Mutating a nanobody against a Paenibacillaceae GNAT acetyltransferase

The target, a GNAT family acetyltransferase or possibly one domain of it: MLVTIRDNLDDPSVRDIVGYSVYPDPDKLDRTIDAYKSDDRLEIYGYEAEGELIGIIGIRMNESGELKIEHIAIAPDFRGLGYGRGLVLETIERKSPAKLVAETDEEAVDFYRNIGFEIESLGESYPGVERFKCVYVVEPD

The starting nanobody: EVQLVESGGGVVQPGGSLRLSCVASRIIVSKTWMAWYRQTPGNQRDWLATIFSNDRTYYADSVKGRFTVSRDNAKNTVYLQMNSLRPEDTALYYCRDVIYNYWGQGTLVTVSS

Co-folded model of the target and the binder:
């Protein structure tokens, strides 16, 4: 279940989950939190399951209905149980985007592939670091 | 009420070693992210190393291979082992609870011949 957390971004529980999407750099955690506080084009939601905050999703919507996933994380104890897919599907339901996009690496690309994103390699920005564009087109009802 | 108290700083010759300690009160170091930073006069604090609650560690490139962060849960203490010290490592060293956003007061390390 998506919940608003923008007013709770200093809470340790929120910082901990956001941190999983930006580790290993604690200064990046600080900058990410500050960005969601100050940039009106960014939105962030918590994901609650079983009465617990178990995940986050940070997004940017443009005027053409494209939703970019900027940050996504599920707490380690809840991974591999379908909550990541549920988080993305509830985001689609709430925001009604025309499509979703994400950019990721080789370690995370299978998450997007397994939930139905089309994957395109963007090549290597550095030797051994391949980046991927992930696109999910939402069919109109 | 949370306190982070660094100690173990001092004067050491180039190539030497020091171990810094950060003793925490009113938080549990194994249930948060603990990090080490350093600062020279007139500059921002530089991140050096982090130890996560799951024991994973990460290092800035400038210290990787020379510095090791570790944790003793029974003493509620985080350590920074600094080896092969250089004059440019001279700084005030801080520990930080990253998740709760608390800072210690710092301990001075001077590396000089």
């Amino acid at each position: 279940m998506l919940v608003t957390i923008r007013d709770n971004l200093d809470d340790p529980s929120v910082r901990d989950i956001v941190g999983y999407s930006v580790y290993p750099d604690p200064d990046k955690l600080d900058r990410t939190i500050d960005a969601y506080k100050s940039d009106d084009r960014l939105e962030i939601y918590g994901y609650e399951a079983e009465g617990e905050l178990i995940g986050i999703i940070g997004i940017r919507m443009n005027e053409s209905g494209e939703l970019k996933i900027e940050h996504i994380a599920i707490a380690p104890d809840f991974r591999g149980l379908g909550y990541g897919r549920g988080l993305v599907l509830e985001t689609i339901e709430r925001k009604s985007p025309a499509k979703l996009v994400a950019e990721t690496d080789e370690e995370a690309v299978d998450f997007y592939r397994n939930i139905g994103f089309e994957i395109e390699s963007l090549g290597e920005s550095y030797p051994g670091v391949e980046r991927f564009k992930c696109v999910y087109v939402v069919e109109p009802d | 009420e949370v306190q982070l108290v660094e100690s173990g700083g001092g004067v050491v010759q180039p190539g030497g070693s020091l171990r810094l300690s950060c003793v925490a009160s009113r938080i549990i170091v194994s249930k948060t992210w603990m990090a080490w930073y350093r600062q020279t006069p007139g500059n921002q604090r530089d991140w050096l190393a982090t130890i996560f609650s799951n024991d994973r560690t990460y290092y800035a490139d400038s210290v990787k291979g020379r510095f090791t962060v570790s944790r003793d849960n029974a003493k509620n203490t985080v350590y920074l082992q600094m080896n092969s010290l250089r004059p440019e490592d001279t700084a005030l060293y801080y520990c930080r609870d990253v998740i709760y956003n608390y800072w210690g007061q710092g301990t001075l390390v001077t590396v000089s011949s």

The site on the target consists of Pro12, Arg15, Asp16, Gly19, Tyr20, Pro26, Asp27, Leu29 and Asp30 in helices, and Tyr23, Pro24 and Asp25 in a loop. The nanobody meets the region from Pro12 to Asp16 with CDR3, Gly19 with CDR1, Tyr23 and Pro24 with CDR2, and Pro26 and Asp27 with its framework. Numbering is sequential along each chain, not by an antibody scheme.

All structures and effects on binding described here come from computation, not measurement. Each variant is made from the best design so far, called the template, and compared with it.

The first variant changes isoleucine 99 to valine, and predicted binding is improved. Like isoleucine, this CDR3 valine rests against the target's Pro12 and Asp16 and makes a backbone hydrogen bond to Arg15. Elsewhere, the nanobody's Trp33 gains contact with the target's Pro24, Asp25 and Leu29, while its Arg56 loses a hydrogen bond to target Tyr23. The benefit may come from a subtle reseating of the nanobody. This variant becomes the template.

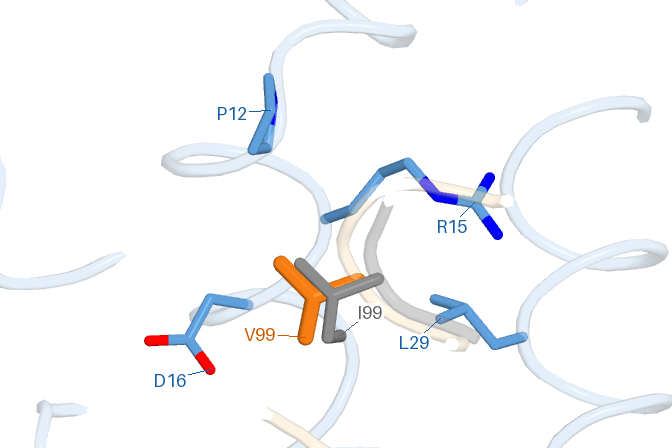
Isoleucine 99 to valine beside target Pro12, Arg15, Asp16 and Leu29, with the old side chain gray, the new one orange and target residues blue. The close-ups each come from a single predicted structure, whose polar contacts are dashed; the text counts only contacts that most of the models share.

Changing aspartate 55 to glycine makes the modelled interaction weaker. Neither residue at this CDR2 position touches the target consistently, yet the nanobody's Trp33 loses contact with target Pro24, Asp25 and Pro26. Glycine allows more backbone freedom, so an indirect effect through loop shape is possible. The template is kept.

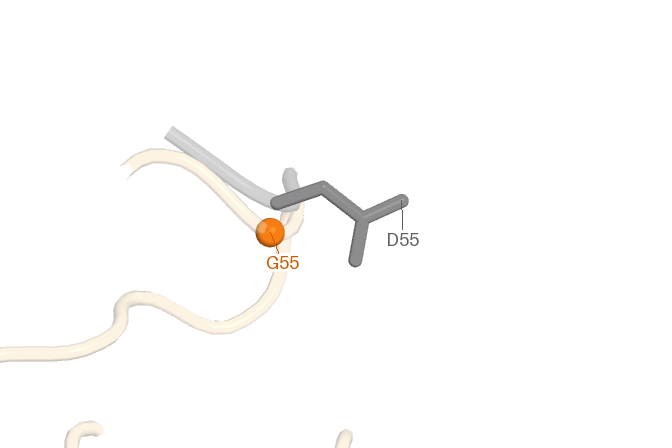
Aspartate 55 to glycine, with no target residue close enough to be drawn.

With valine 98 to leucine, the nanobody is much less likely to bind, by the model. In the template, this CDR3 valine lies against the target's Pro26 and hydrogen bonds to Arg15 through its backbone. The variant cannot be placed reliably on the target. Leucine is longer and branches farther from the backbone, which may not suit the available space. Valine stays.

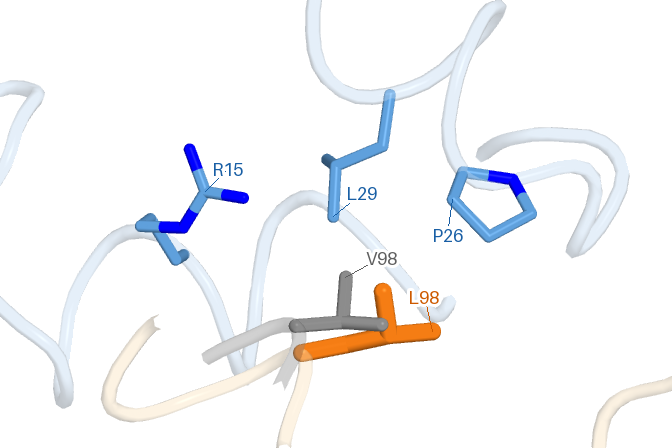
Valine 98 to leucine, with target Arg15, Pro26 and Leu29.

The next variant combines phenylalanine 52 to valine, tyrosine 58 to phenylalanine, valine 98 to alanine and tyrosine 100 to phenylalanine. The modelled interface deteriorates sharply. The new residues at 58, 98 and 100 keep the old contacts, but Val52 no longer reaches the target's Tyr23. The nanobody's Trp33 loses target Tyr23 and Asp25, and its Asn101 loses Arg15. New contacts from its Trp47, and a salt bridge from its Arg96 to target Asp27, evidently do not compensate. No single mutation can be blamed, and none is kept.

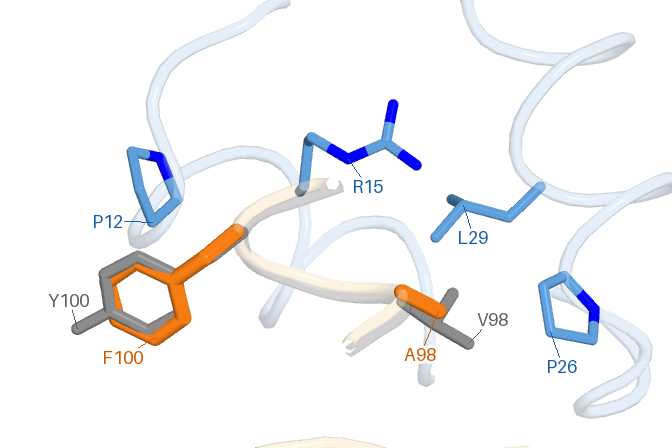
Valine 98 to alanine and tyrosine 100 to phenylalanine, with target Pro12, Arg15, Pro26 and Leu29.

Tryptophan 33 to serine, tyrosine 58 to leucine, valine 99 to phenylalanine and asparagine 101 to tyrosine together leave predicted binding greatly reduced. No dependable binding position emerges. In the template, Trp33 in CDR1 spreads across the target's Gly19, Leu29 and the stretch from Tyr23 to Pro26, a surface serine is far too small to cover. That is a plausible cause, although the variant also removes a ring from CDR2 and adds bulk to CDR3. It is set aside.

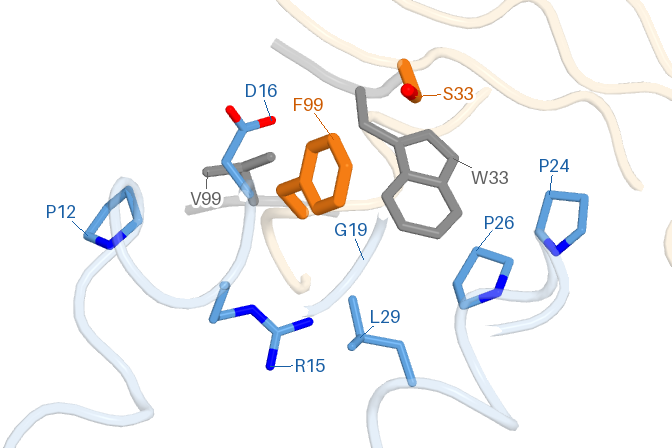
Valine 99 to phenylalanine and tryptophan 33 to serine, with target residues including Pro12, Arg15, Gly19 and Pro26.

When arginine 56 to phenylalanine, valine 98 to isoleucine, valine 99 to isoleucine and tyrosine 100 to arginine are combined, the modelled interaction gets much weaker. The nanobody's placement becomes uncertain. The changes reverse the earlier mutation at 99 and enlarge the residue facing the target's Pro26. Crowding at 98 would fit the leucine result, but these effects cannot be separated. The template stands.

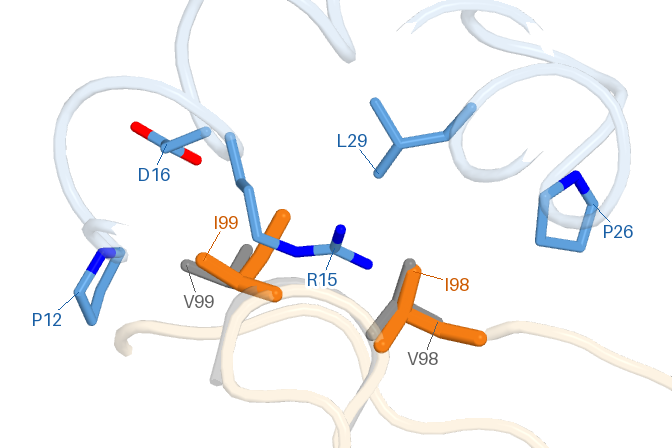
Valine 99 to isoleucine and valine 98 to isoleucine, with target Pro12, Arg15, Asp16, Pro26 and Leu29.

Asparagine 101 to histidine makes the nanobody far less likely to bind, by the model. The CDR3 asparagine lies against the target's Arg15, whereas the histidine variant finds no convincing binding position. A rigid ring may be harder to accommodate here than a small amide. Asparagine is retained.

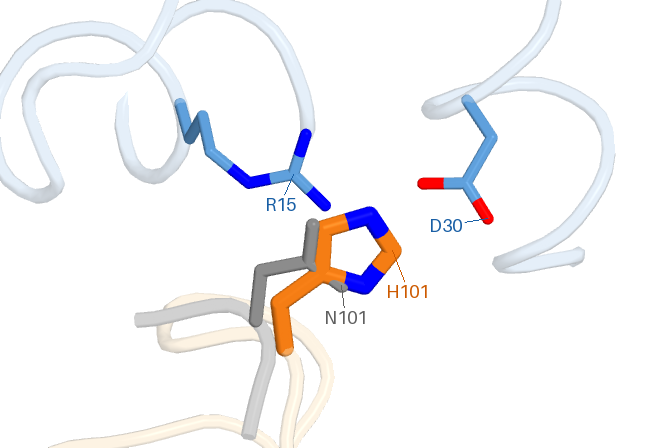
Asparagine 101 to histidine, with target Arg15 and Asp30.

Another variant carries threonine 50 to glycine, aspartate 55 to glycine, arginine 56 to alanine and tyrosine 100 to arginine. The modelled interface improves. Gly50 gives up threonine's hydrogen bond to the backbone of target Pro24, and Gly55 remains out of contact. Ala56 only grazes the target's Tyr23, as arginine did, and Arg100 takes over tyrosine's contact with Pro12. The nanobody's Tyr37 loses contact with target Pro26.

These contacts do not explain the gain. Smaller CDR2 side chains might ease the fit, or Arg100 might suit the target's acidic surroundings, but neither idea is tested alone. Glycine 55 was unfavorable by itself, so a mutation's earlier showing need not decide the fate of a combination. All four mutations enter the template.

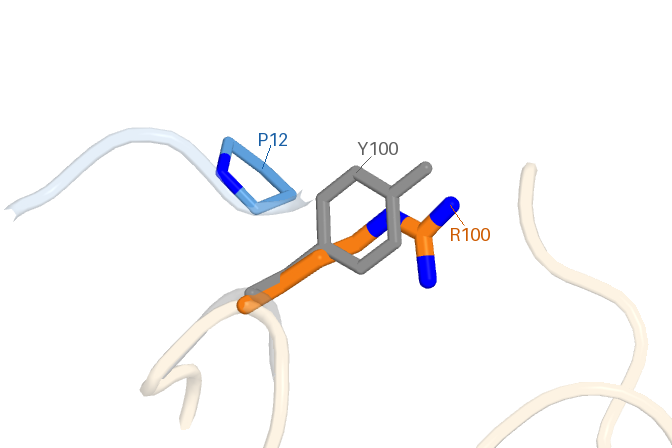
Tyrosine 100 to arginine, with target Pro12.

On this template, asparagine 101 to histidine leaves predicted binding strongly reduced. Asparagine now only brushes the target's Arg15, while histidine presses against it and forms a hydrogen bond. The added contact does not account for the result, but histidine has now been unfavorable in both backgrounds, and asparagine stays.

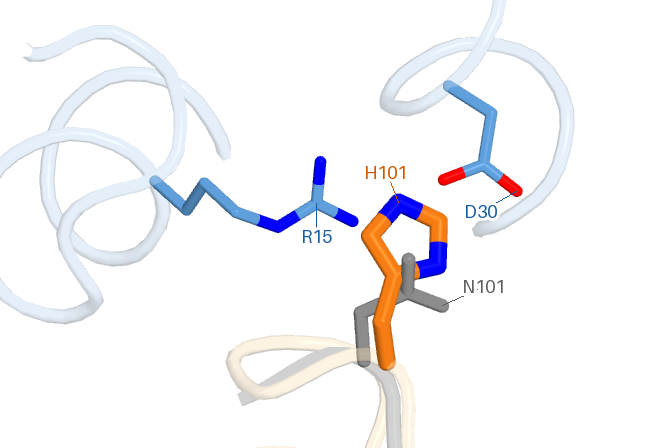
Asparagine 101 to histidine, with target Arg15 and Asp30.

With serine 53 to arginine, tyrosine 58 to glutamate, arginine 96 to tyrosine and valine 99 to arginine, the modelled interaction gets far weaker. Arg53 and Arg99 both form salt bridges with the target's Asp16, and Arg53 hydrogen bonds to its Tyr20. However, Glu58 loses tyrosine's hydrogen bond and ring contact with target Tyr23. Tyr96 trades the salt bridge to target Asp30 for hydrogen bonds to Asp30 and Arg15. New charge pairs pay a cost in displaced water and may not offset such losses. The variant is dropped.

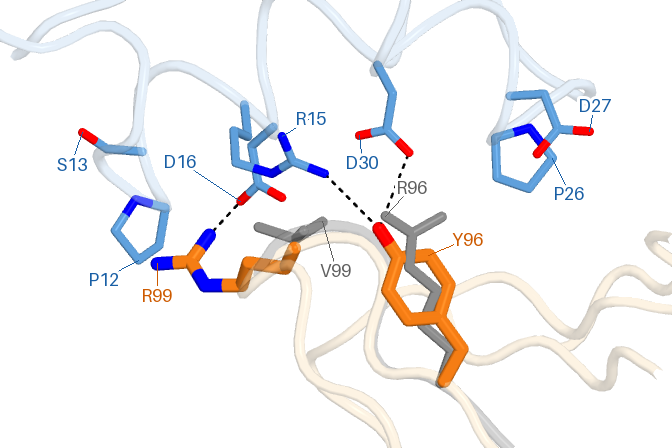
Valine 99 to arginine and arginine 96 to tyrosine, with target residues including Arg15, Asp16 and Asp30.

Combining tyrosine 58 to arginine, arginine 96 to proline, valine 98 to glutamine and valine 99 to alanine makes binding much less likely, by the model. The complex has no trustworthy arrangement. The ring against the target's Tyr23 and the charge facing its Asp30 are both gone, and proline could distort CDR3. Any of the changes may contribute, and the template is kept.

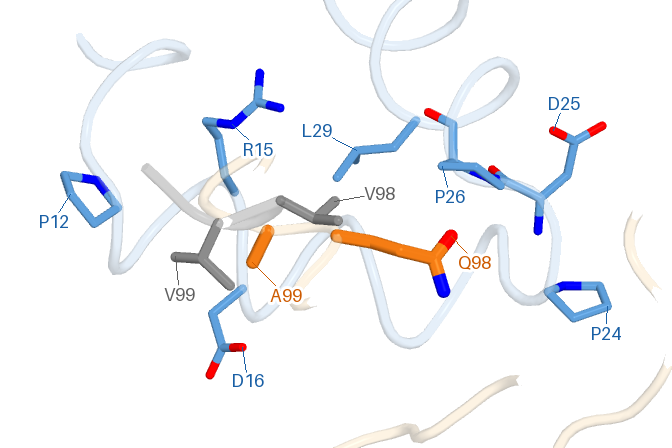
Valine 99 to alanine and valine 98 to glutamine, with target residues including Pro12, Arg15, Asp16 and Pro26.

For valine 99 to arginine alone, the modelled interface deteriorates markedly. Arginine keeps the contacts with target Pro12 and Asp16 and the backbone hydrogen bond to Arg15, but forms no salt bridge this time. A long, charged side chain near the target's Arg15 may be costly without such a partner. Valine remains.

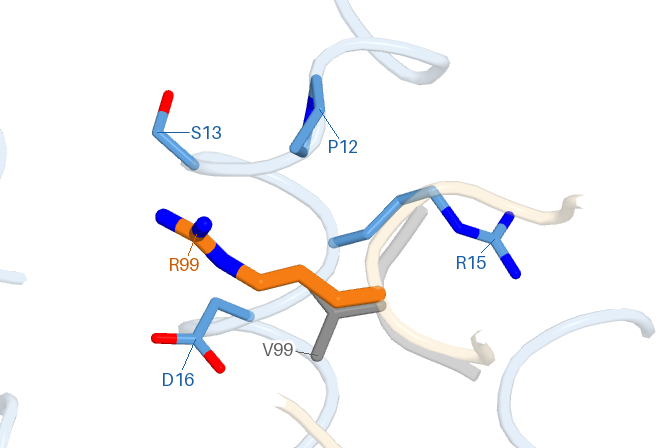
Valine 99 to arginine, with target Pro12, Ser13, Arg15 and Asp16.

Phenylalanine 52 to isoleucine, serine 53 to asparagine, alanine 56 to valine and arginine 96 to lysine together give reduced predicted binding. Lys96 preserves the salt bridge to target Asp30, and Asn53 adds a hydrogen bond to target Tyr20. Ile52, though, loses phenylalanine's contact with Tyr20, Val56 has no lasting contact, and the nanobody's Tyr58 no longer lies against target Tyr23. Poorer aromatic packing may outweigh small gains by the nanobody's Trp33 and Tyr37. These mutations are not carried forward.

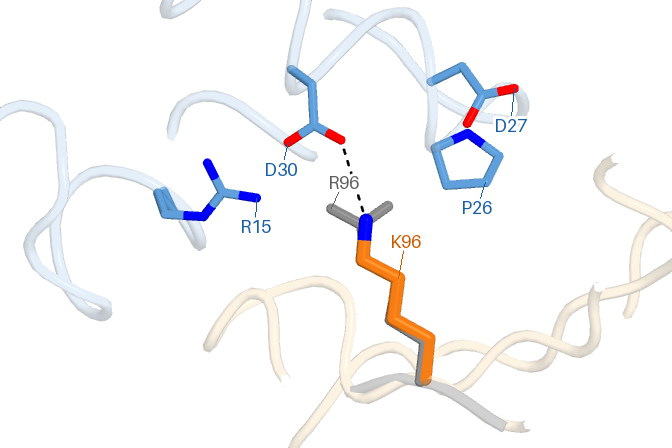
Arginine 96 to lysine, with target Arg15, Pro26, Asp27 and Asp30.

After valine 99 to leucine, predicted binding is essentially unchanged. Leucine retains valine's contacts and also leans on the target's Arg15. Since leucine is as large as isoleucine, size alone is unlikely to explain valine's earlier advantage. The template keeps valine.

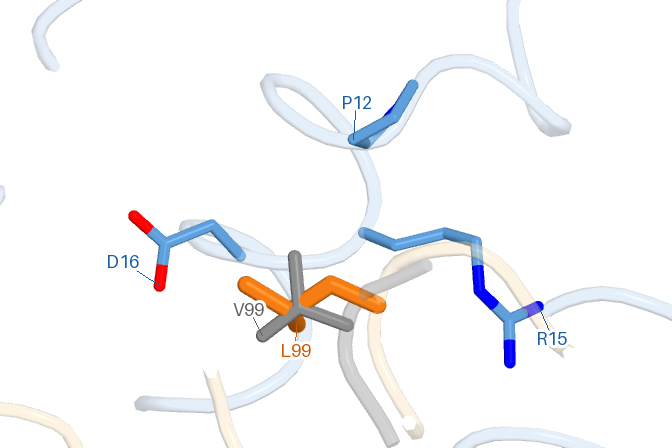
Valine 99 to leucine, with target Pro12, Arg15 and Asp16.

With phenylalanine 52 to valine, tyrosine 58 to arginine, arginine 96 to asparagine and valine 99 to leucine, the modelled interaction gets much weaker. The nanobody cannot be positioned with confidence. Leucine 99 was tolerated alone, so suspicion falls on removing the rings that meet the target's Tyr23 and the charge that pairs with its Asp30. The template stands.

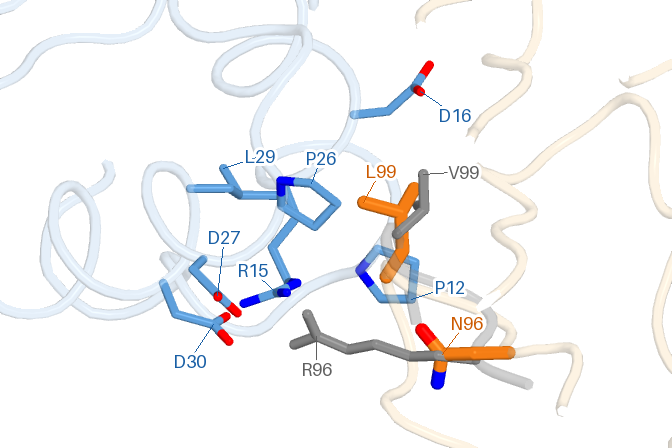
Valine 99 to leucine and arginine 96 to asparagine, with target residues including Pro12, Arg15, Asp16 and Asp30.

Changing valine 99 to tryptophan leaves the nanobody far less likely to bind, by the model. Tryptophan keeps the backbone hydrogen bond to target Arg15 and still touches Asp16, but loses Pro12. Its broad ring probably cannot settle where a compact aliphatic group fits. Valine is retained.

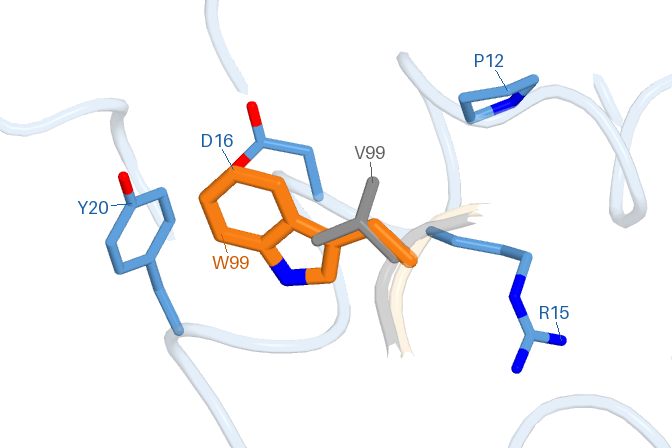
Valine 99 to tryptophan, with target Pro12, Arg15, Asp16 and Tyr20.

With alanine 56 to glycine, the modelled interface holds about steady. Alanine's faint contact with the target's Tyr23 disappears, suggesting that it contributes little. The template keeps alanine.

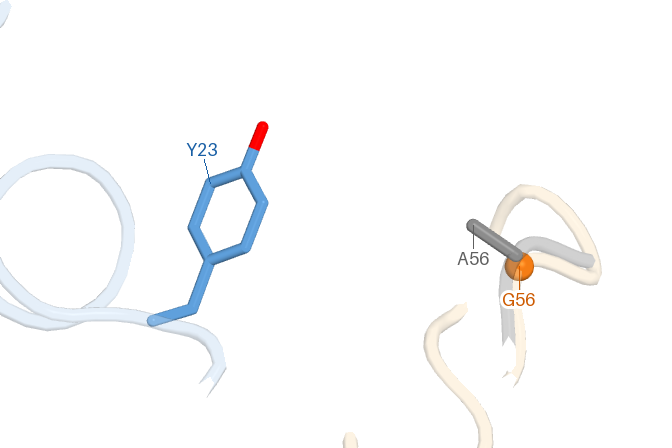
Alanine 56 to glycine, with target Tyr23.

The best design overall carries threonine 50 to glycine, aspartate 55 to glycine, arginine 56 to alanine, isoleucine 99 to valine and tyrosine 100 to arginine. Its predicted binding is greatly improved over the start, and its interface is modelled with confidence.

Its sequence: EVQLVESGGGVVQPGGSLRLSCVASRIIVSKTWMAWYRQTPGNQRDWLAGIFSNGATYYADSVKGRFTVSRDNAKNTVYLQMNSLRPEDTALYYCRDVVRNYWGQGTLVTVSS

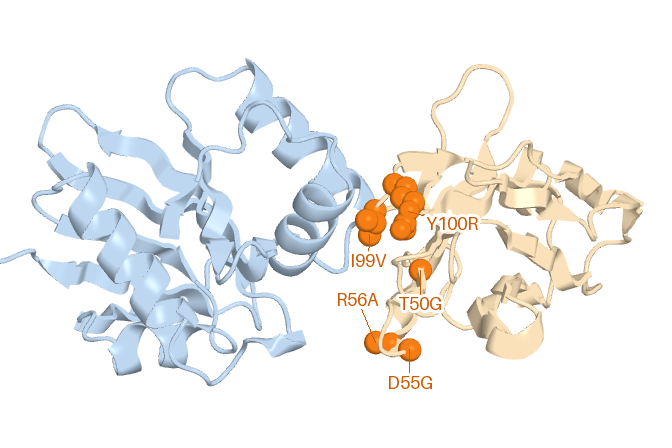
The whole final complex, with the target pale blue, the nanobody pale orange and side chains that differ from the start as orange spheres.

Against this target, the predictions favor aromatic coverage of the surface from Gly19 to Pro26. The nanobody supplies it with Trp33 across the middle, Phe52 against target Tyr20 and Tyr23, Tyr58 against Tyr23 and Pro24, and Trp47 on Pro26. Its Tyr37 hydrogen bonds to target Asp27, and its Arg96 pairs with Asp30 despite the like charge of nearby Arg15. Every variant replacing residue 33, 52, 58 or 96 fares worse, though always alongside other mutations. Small residues at 50, 55 and 56 with arginine at 100 are favored as a group.

The clearest predicted preferences lie in CDR3, where the backbone at 98 and 99 hydrogen bonds to the target's Arg15. They are valine at 98, valine or leucine at 99, and asparagine at 101. The predictions argue against leucine at 98, arginine or tryptophan at 99, and histidine at 101, and against giving up aromatic packing in exchange for extra polar contacts.